# Redesigning a minibinder on the helical face of a DUF6096 protein

The surface that the binder covered was mostly one face of a helix in the target, a DUF6096 family protein from an uncultured Megasphaera species. Tyrosine, leucine and methionine side chains formed its middle, with charged residues beside them, a proline-containing patch on one flank and an acidic loop at one end. A 77-residue minibinder lay across it, making contact through its first and third helices. Every structure and binding effect described here came from computation, and none should be taken as an experimental result.

Target sequence: MKKSKPIQIGSTTYELYFTIADLRHIEQELGKSLISIVLQGPYTPTQITVDFLMAVLRYGLHDGDKRRTDEELYDLLDQYCADEAHNLDRLGYELLMALYDTGFFIPRTAAKTAVPGKKNPLPA

Starting binder sequence: NSFIEIQLNFLKGLPKRYLKGKKAEEIFERLKRLIKKNEDKLDRDKLFKIILAVFDVLGKKGTITKKDVDKIIEKVV

Here is the predicted structure of the unmutated complex.
């Protein structure tokens, strides 16, 4: 059901994926609905905050047996922005697309003929 | 296409962070026009690449021109 999505931060490629529990934890940490962030039309980019970036990374990264601390997340953000072409908005776009690609936020009826997933899970 | 609309929402706001109003609107309108013109040749991966290329130009140069937009579209399409 869930596909992982690679994301490059610094010299390391991480895998992002989200279970329902992860999404719930992100919503609890932010105090707002992810649907209201991901599907808010022209206002979606205004929802990219440092809190958003940290919450999504904390629960979307599963490469250890414990969730990252705030300090570890600050370090990831710093590493991402060490690339001269990068900034936090770019990271936010990547994280939003990873959330969008989970398929939990997109009506399945719009994608049912494309969903067989033979090439890419395009709608997801 | 909801995926394209999400991309256009980002493109509408993104140049405004780096450019003064009228120029930001001109860049957005050019991106929108060229993306819509080539919609039948663009899949999700190509649209994603276009957005990241816009981010990369803005991040590296602090600005973006219509020439930059044209090069991005030409390279991806």

In the starting model, the binder's Gln7, Phe10, Phe48, Ile51, Leu52 and Phe55 gathered around the target's Tyr93. Further out, the binder's Arg17, Arg44 and Asp56 formed salt bridges with the target's Asp89, Asp101 and Arg90, respectively. Each new design carried one binder mutation, made on the best design so far and compared with it.

## The acidic loop and the Tyr93 helix

The first design, Lys60Ile, was predicted to weaken binding severely. Lys60, in the binder's third helix, had only grazed the target's Glu84 and Ala85, and with isoleucine there the complex could not be modelled with confidence. A positive charge may suit this acidic loop even without a salt bridge, but so faint a contact hardly explained so large an effect.

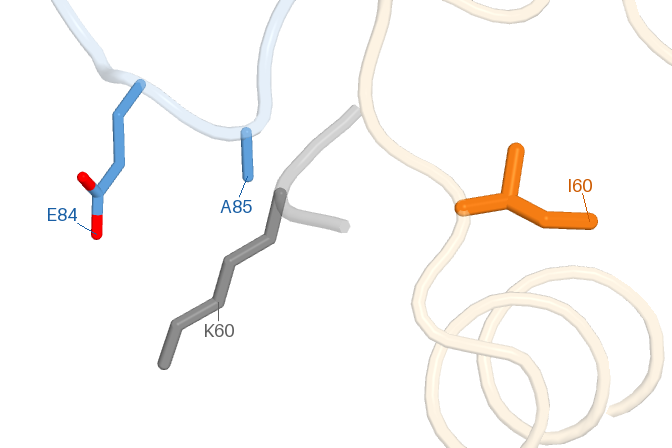
Lys60Ile laid onto the earlier pose near the target's Glu84 and Ala85, with the old side chain in gray, the new one in orange and target residues in blue. Here and below, any dashes link polar atoms that lie close in one sampled model; the description keeps to bonds found in a majority of the models.

Leu52Arg, in the same helix, was predicted to bind more weakly. The leucine had rested against the target's Arg90, Tyr93 and Glu94. Arginine formed a salt bridge with Glu94, but it also brought its positive charge close to Arg90, and the binder shifted. The new ion pair probably could not repay that repulsion and the lost nonpolar packing.

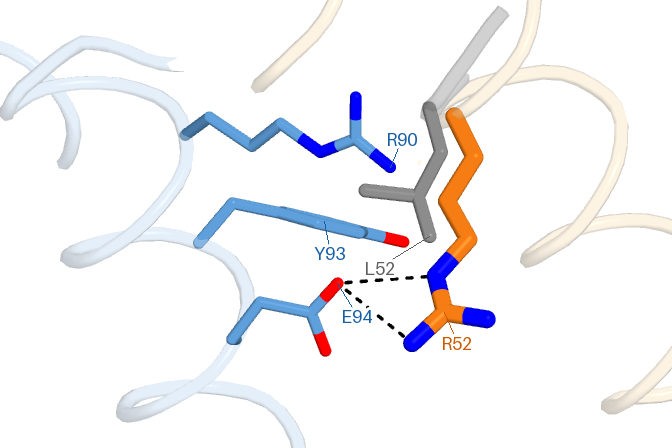
Leu52Arg with the target's Arg90, Tyr93 and Glu94.

In the first helix, Gln7Leu was predicted to weaken binding sharply. Glutamine had both lain against the target's Tyr93 and hydrogen-bonded to it, whereas the leucine design had no reliable pose. Leucine is similar in size but has no polar group, which suggested that this side of the tyrosine needed a hydrogen-bonding partner.

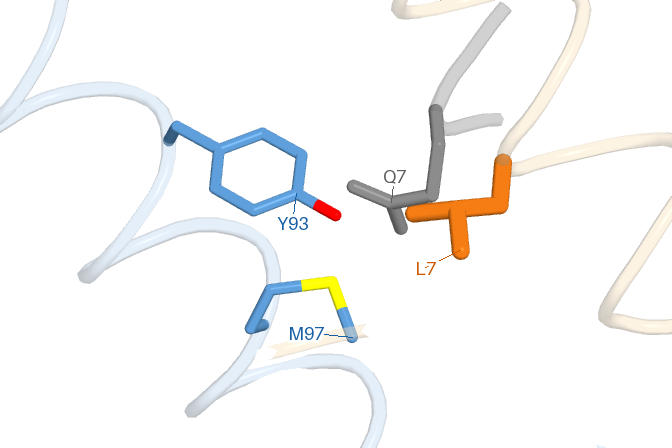
Gln7Leu with the target's Tyr93 and Met97.

## The Pro42 patch and the binder's second helix

Asn9Ala was predicted to strengthen binding. Asparagine, in the binder's first helix, had pressed against the target's Gly41 and Pro42, while alanine only brushed Pro42. The binder settled into a different position, and its Arg17 gained packing against the target's Pro45. A smaller side chain may have let the helix seat more comfortably on this patch. This became the best design so far, and Ala9 was carried forward.

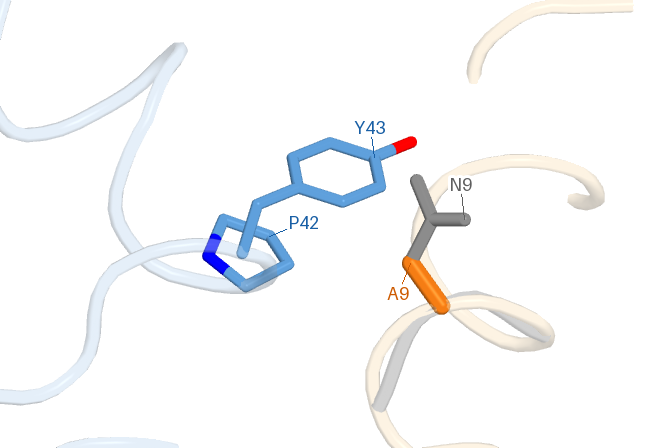
Asn9Ala near the target's Pro42 and Tyr43, with the old binder laid onto the new pose.

With Glu39Arg, the binder was predicted to bind far more weakly. Glu39, in the second helix, had no consistent contact with the target, yet the arginine design could not be placed with confidence. There was no lost interaction to account for the result.

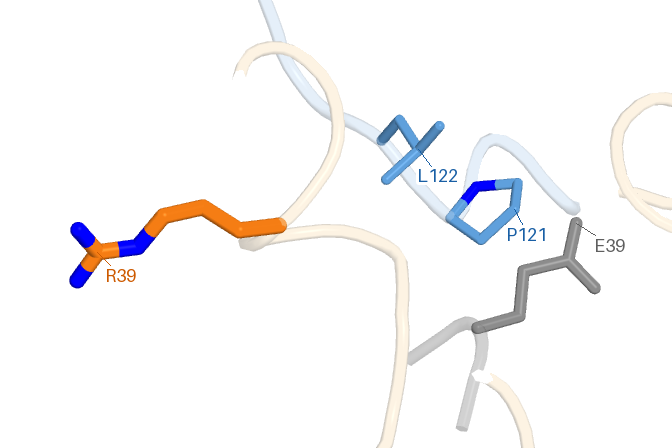
Glu39Arg laid onto the earlier pose, with the target's Pro121 and Leu122.

Glu39Lys was also predicted to weaken binding, though less drastically. Like the glutamate, lysine made no lasting contact with the target. Both designs had placed a positive charge here, so an unfavorable electrostatic effect, within the binder or across the interface, was a possible cause. The contacts themselves offered no explanation.

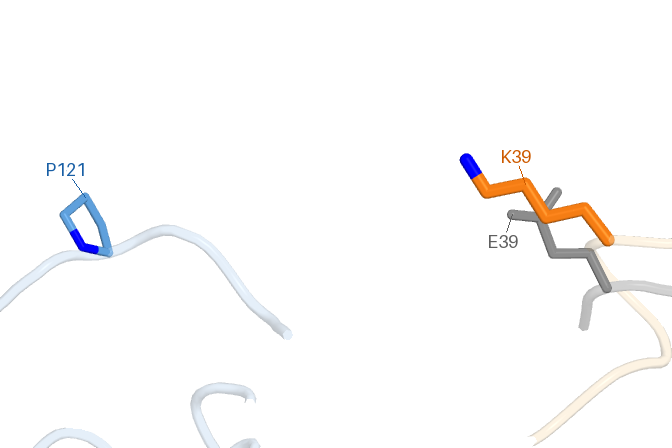
Glu39Lys with the target's Pro121.

## Along the third helix and the loop before it

Leu52Lys was predicted to bind much more weakly. In the best design so far, Leu52 lay against the target's Arg90 and Tyr93, but lysine kept only a glancing contact with Arg90. The binder moved, and its Phe3 lost its packing on the target's Tyr100. Together with the arginine design, this suggested that a long, positively charged side chain was a poor substitute for leucine beside Arg90.

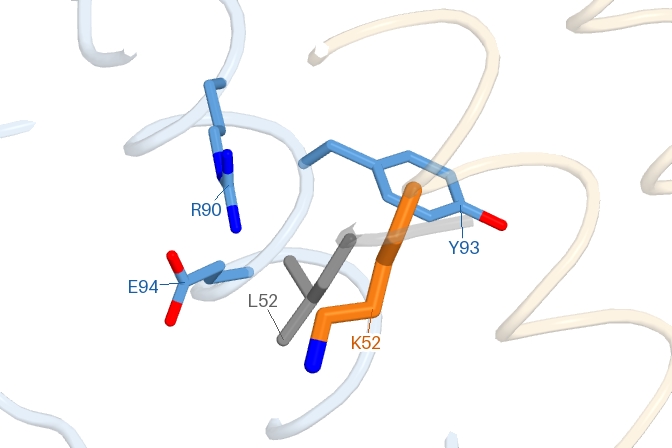
Leu52Lys with the target's Arg90, Tyr93 and Glu94.

Gly59Ala added just a methyl group to the third helix and was predicted to weaken binding greatly. Glycine had skimmed the target's Glu84 and Ala85, and alanine now packed on Ala85. As the pose changed, the binder's Ala9 came to rest on the target's Pro42, but its Arg17 lost packing on Pro45. The methyl group may have acted as a wedge where the helix passed close to the target's loop.

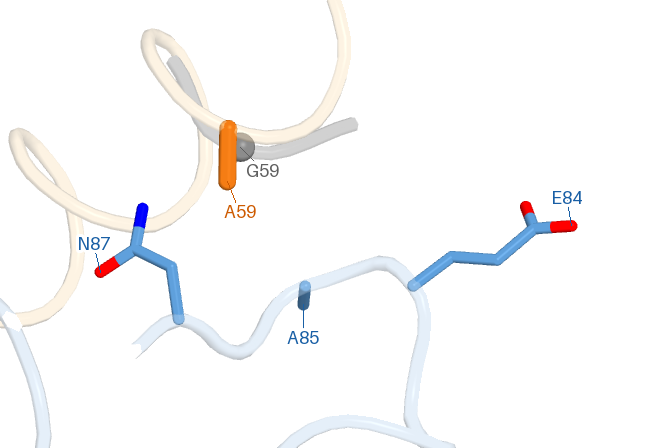
Gly59Ala with the target's Glu84, Ala85 and Asn87.

For Phe48His, the prediction was much weaker binding. Phenylalanine, in the third helix, had reached the target's Lys5, Tyr93 and Met97. Histidine packed on Tyr93 and hydrogen-bonded to it but no longer engaged the other two. The binder shifted, and its Arg17 picked up packing on the target's Asp89. Those gains apparently did not make up for letting go of Lys5 and Met97.

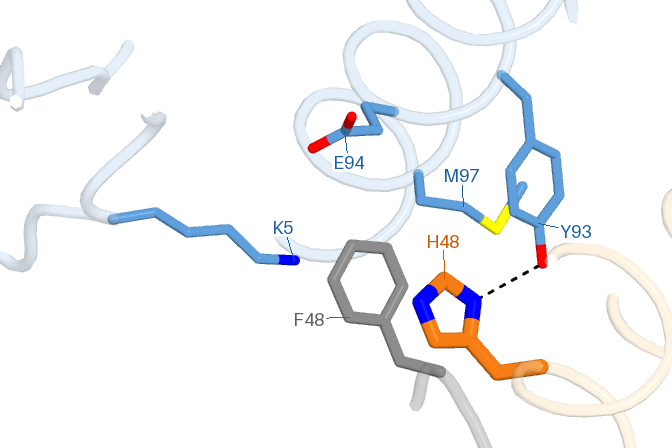
Phe48His with the target's Lys5, Tyr93, Glu94 and Met97.

Leu42Arg, in the loop leading into the third helix, was predicted to weaken binding drastically. The binder's Leu42 had no regular partner on the target, and the arginine design yielded no trustworthy pose. The leucine may have helped hold the binder's own helices together, but the interface contacts could not settle the question.

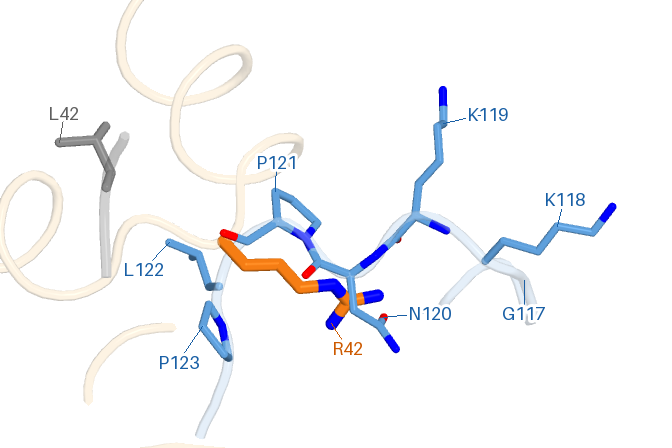
Leu42Arg laid onto the earlier pose, with the target's stretch from Gly117 to Pro123.

## Around Asp89 and Lys5

The Phe55Trp design was predicted to bind far more weakly. Tryptophan lay against the same target residues as phenylalanine had, Asp89, Arg90 and Tyr93, but the binder was displaced. Its Ile6 gained packing on the target's Pro42 and its Gln7 on Tyr93, while its Leu52 came away from Arg90. The double ring was probably too bulky for this place in the third helix.

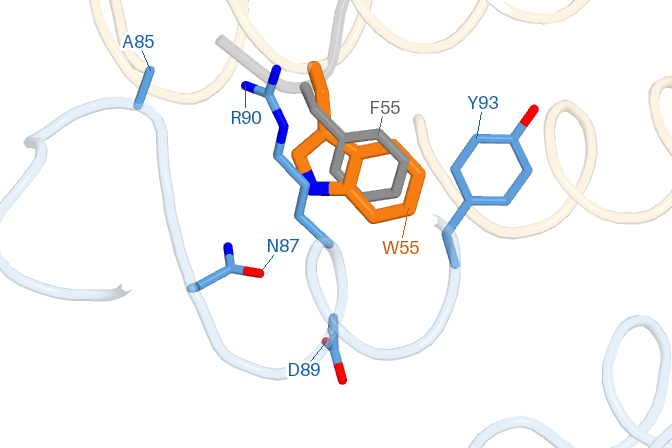
Phe55Trp with the target's Ala85, Asn87, Asp89, Arg90 and Tyr93.

Across on the first helix, Arg17His was predicted to weaken binding markedly. Arginine had lain on the target's Pro45 and formed a salt bridge with Asp89. Histidine made only a hydrogen bond to Asp89, although the binder's Gln7 gained packing on Tyr93. Shorter and mostly uncharged at neutral pH, histidine seemed unable to replace either the arginine's reach or its charge.

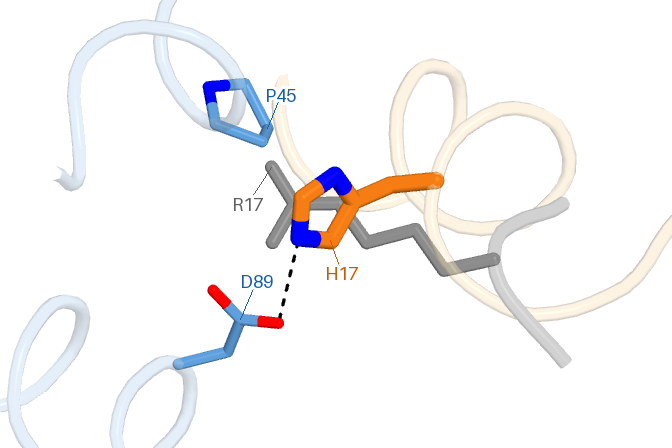
Arg17His with the target's Pro45 and Asp89, the old binder laid onto the new pose.

Phe48Glu was predicted to bind more tightly. Where phenylalanine had packed on the target's Lys5, Tyr93 and Met97, glutamate formed a salt bridge with Lys5 and stayed against Met97, at the price of approaching the like-charged Asp101. The binder's Gln7 also gained packing on Tyr93. Unlike histidine, glutamate had kept both Lys5 and Met97 engaged, and the ion pair likely outweighed the loss of the ring. The best design so far now carried Ala9 and Glu48.

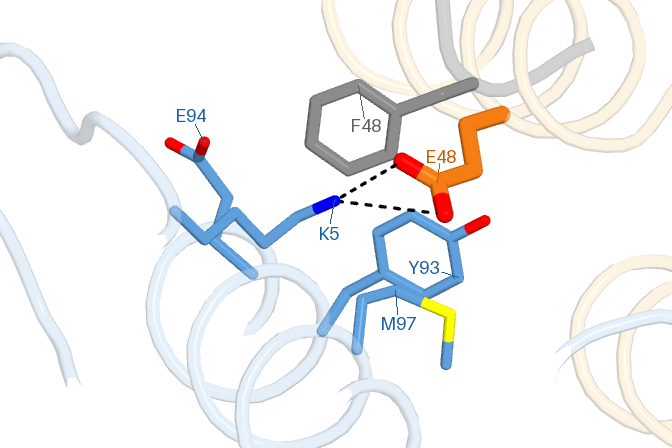
Phe48Glu with the target's Lys5, Tyr93, Glu94 and Met97.

## The nonpolar surface from Pro42 to Tyr93

Ile6Phe, in the first helix, was predicted to weaken binding. Isoleucine had nestled among the target's Pro42, Tyr100 and Ile106. Phenylalanine kept Tyr100 but exchanged the others for Val38 and Met97, and the pose moved. Both side chains are hydrophobic, so the difference probably lay in shape, with the compact, branched one fitting better than the flat ring.

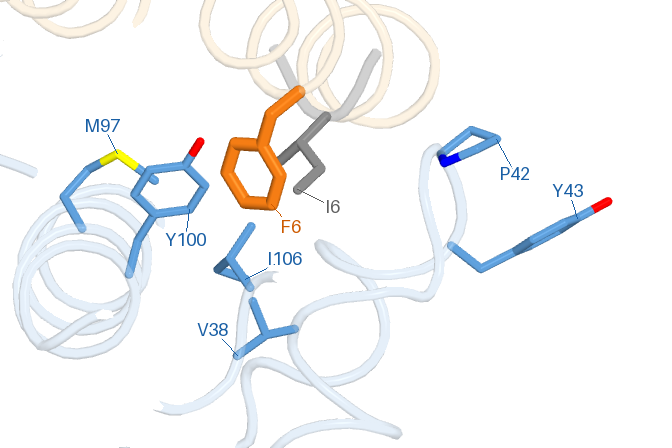
Ile6Phe with the target's Val38, Pro42, Tyr43, Met97, Tyr100 and Ile106.

One helical turn along, Ala9Phe was predicted to bind more weakly. By this stage alanine sat against the target's Pro42 and Tyr43. Phenylalanine touched the same residues, but the binder changed position. Since alanine had now come out ahead of both asparagine and phenylalanine, this spot appeared to have room for only a small side chain.

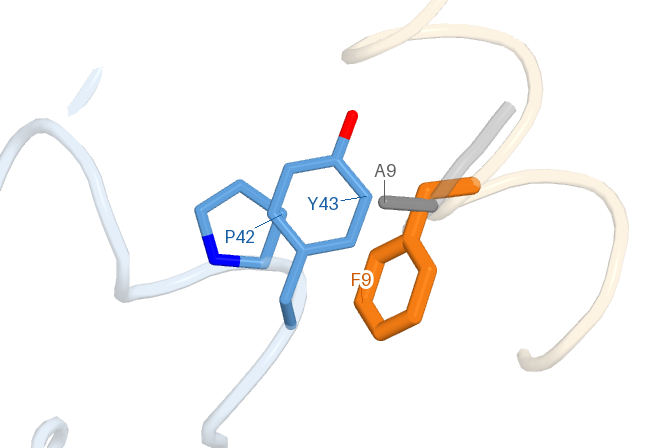
Ala9Phe with the target's Pro42 and Tyr43.

Ile51Val, in the third helix, was predicted to strengthen binding. Valine packed on the target's Tyr93 just as isoleucine had, so the contacts did not reveal the cause. Removing one carbon may have eased crowding around the tyrosine while preserving a branched, nonpolar surface. Val51 joined Ala9 and Glu48 in the best design so far.

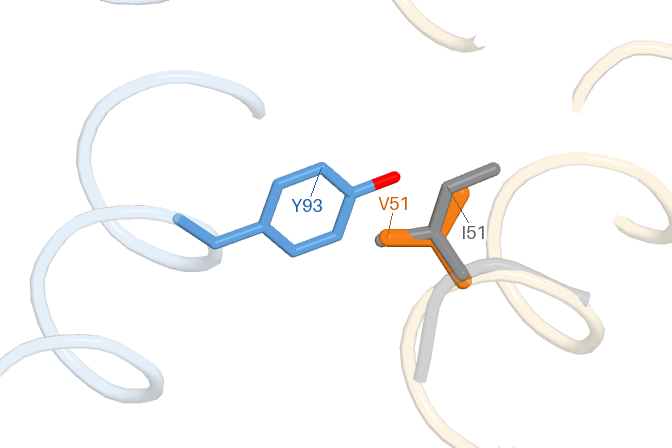
Ile51Val with the target's Tyr93.

## Asp101, Arg90 and the target's tail

At the start of the third helix, Arg44Ile was predicted to weaken binding. Arginine had lain against the target's Asp101 and formed a salt bridge with it, whereas isoleucine made only fleeting contact with Arg108 and Ala111. The binder's Leu52 also lost its packing on Arg90. Its Glu48 no longer sat close to Asp101, but any relief from that repulsion was seemingly too small to offset the missing salt bridge.

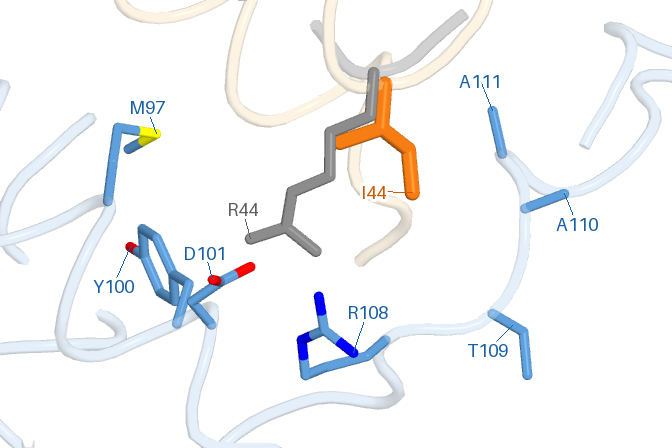
Arg44Ile with the target's Met97, Tyr100, Asp101 and the stretch from Arg108 to Ala111.

Phe55His was predicted to leave binding about the same. Histidine kept the phenylalanine's packing on the target's Asp89 and Arg90 but not on Tyr93, and the binder's Ile6 lost its packing on Pro42. A polar ring may have suited these charged neighbors well enough to compensate. Set beside the tryptophan design, this suggested that size mattered more here than hydrophobicity. Phe55 was retained.

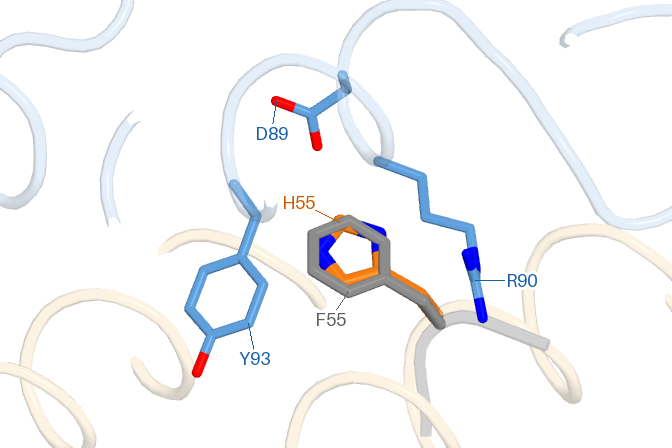
Phe55His with the target's Asp89, Arg90 and Tyr93.

Glu39Ala made no appreciable difference to predicted binding. Glutamate had by now been lightly touching Thr113 and Ala114 in the target's tail, and alanine rested on Val115 instead. The binder's Asp56 gained packing on Ala85, and its Glu48 moved away from Asp101. The negative charge thus seemed dispensable, implying that arginine and lysine had suffered for what they added. Glu39 stayed in place.

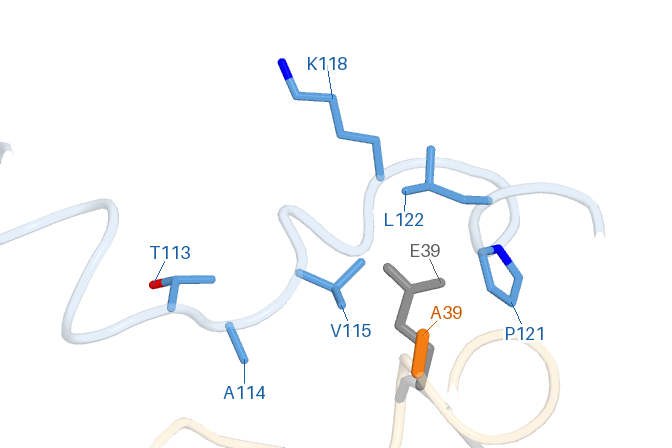
Glu39Ala with the target's Thr113, Ala114, Val115, Lys118, Pro121 and Leu122.

## The whole interface

The best design overall combined Asn9Ala, Phe48Glu and Ile51Val. It was predicted to bind far more tightly than the starting binder, and its interface was modelled with confidence.

Final binder sequence: NSFIEIQLAFLKGLPKRYLKGKKAEEIFERLKRLIKKNEDKLDRDKLEKIVLAVFDVLGKKGTITKKDVDKIIEKVV

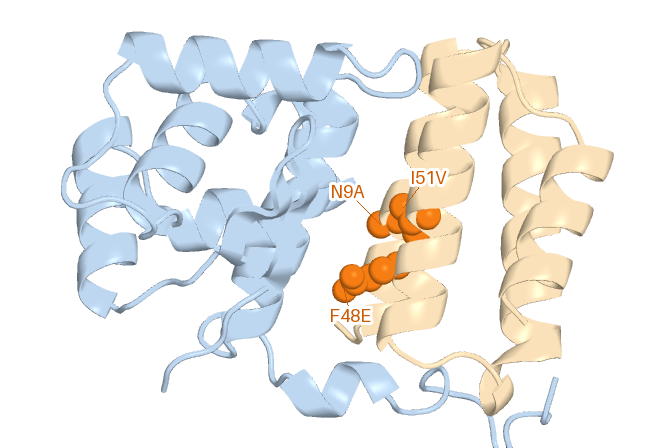
The final complex, with the target in pale blue, the binder in pale orange and the side chains that differ from the start as orange spheres.

At the center, the predictions favored surrounding the target's Tyr93 with side chains of the right size: a hydrogen-bonding glutamine at binder position 7, valine at 51, leucine at 52 and a single ring, phenylalanine or histidine, at 55. The binder's Phe3 and Phe10 covered the neighboring nonpolar surface around the target's Met97, although neither was varied. Against the target's Pro42, the preference was for a branched isoleucine at 6 and a small alanine at 9.

Around that center, the predictions favored complementary charges, with the binder's Arg17 facing the target's Asp89, Arg44 facing Asp101 and Glu48 facing Lys5. The binder's Asp56 paired with the target's Arg90, and its Tyr18 hydrogen-bonded to Asn87, both untested by mutation. Glycine at 59 and lysine at 60 were preferred beside the acidic loop.

The changes to avoid, by these predictions, were extra bulk at binder positions 6, 9, 55 and 59, positive charge at 39, 42 and 52, histidine at 48, and loss of the polar or charged group at 7, 17, 44 or 60. Overall, the models favored a close, uncrowded fit on the target's nonpolar face, bordered by salt bridges.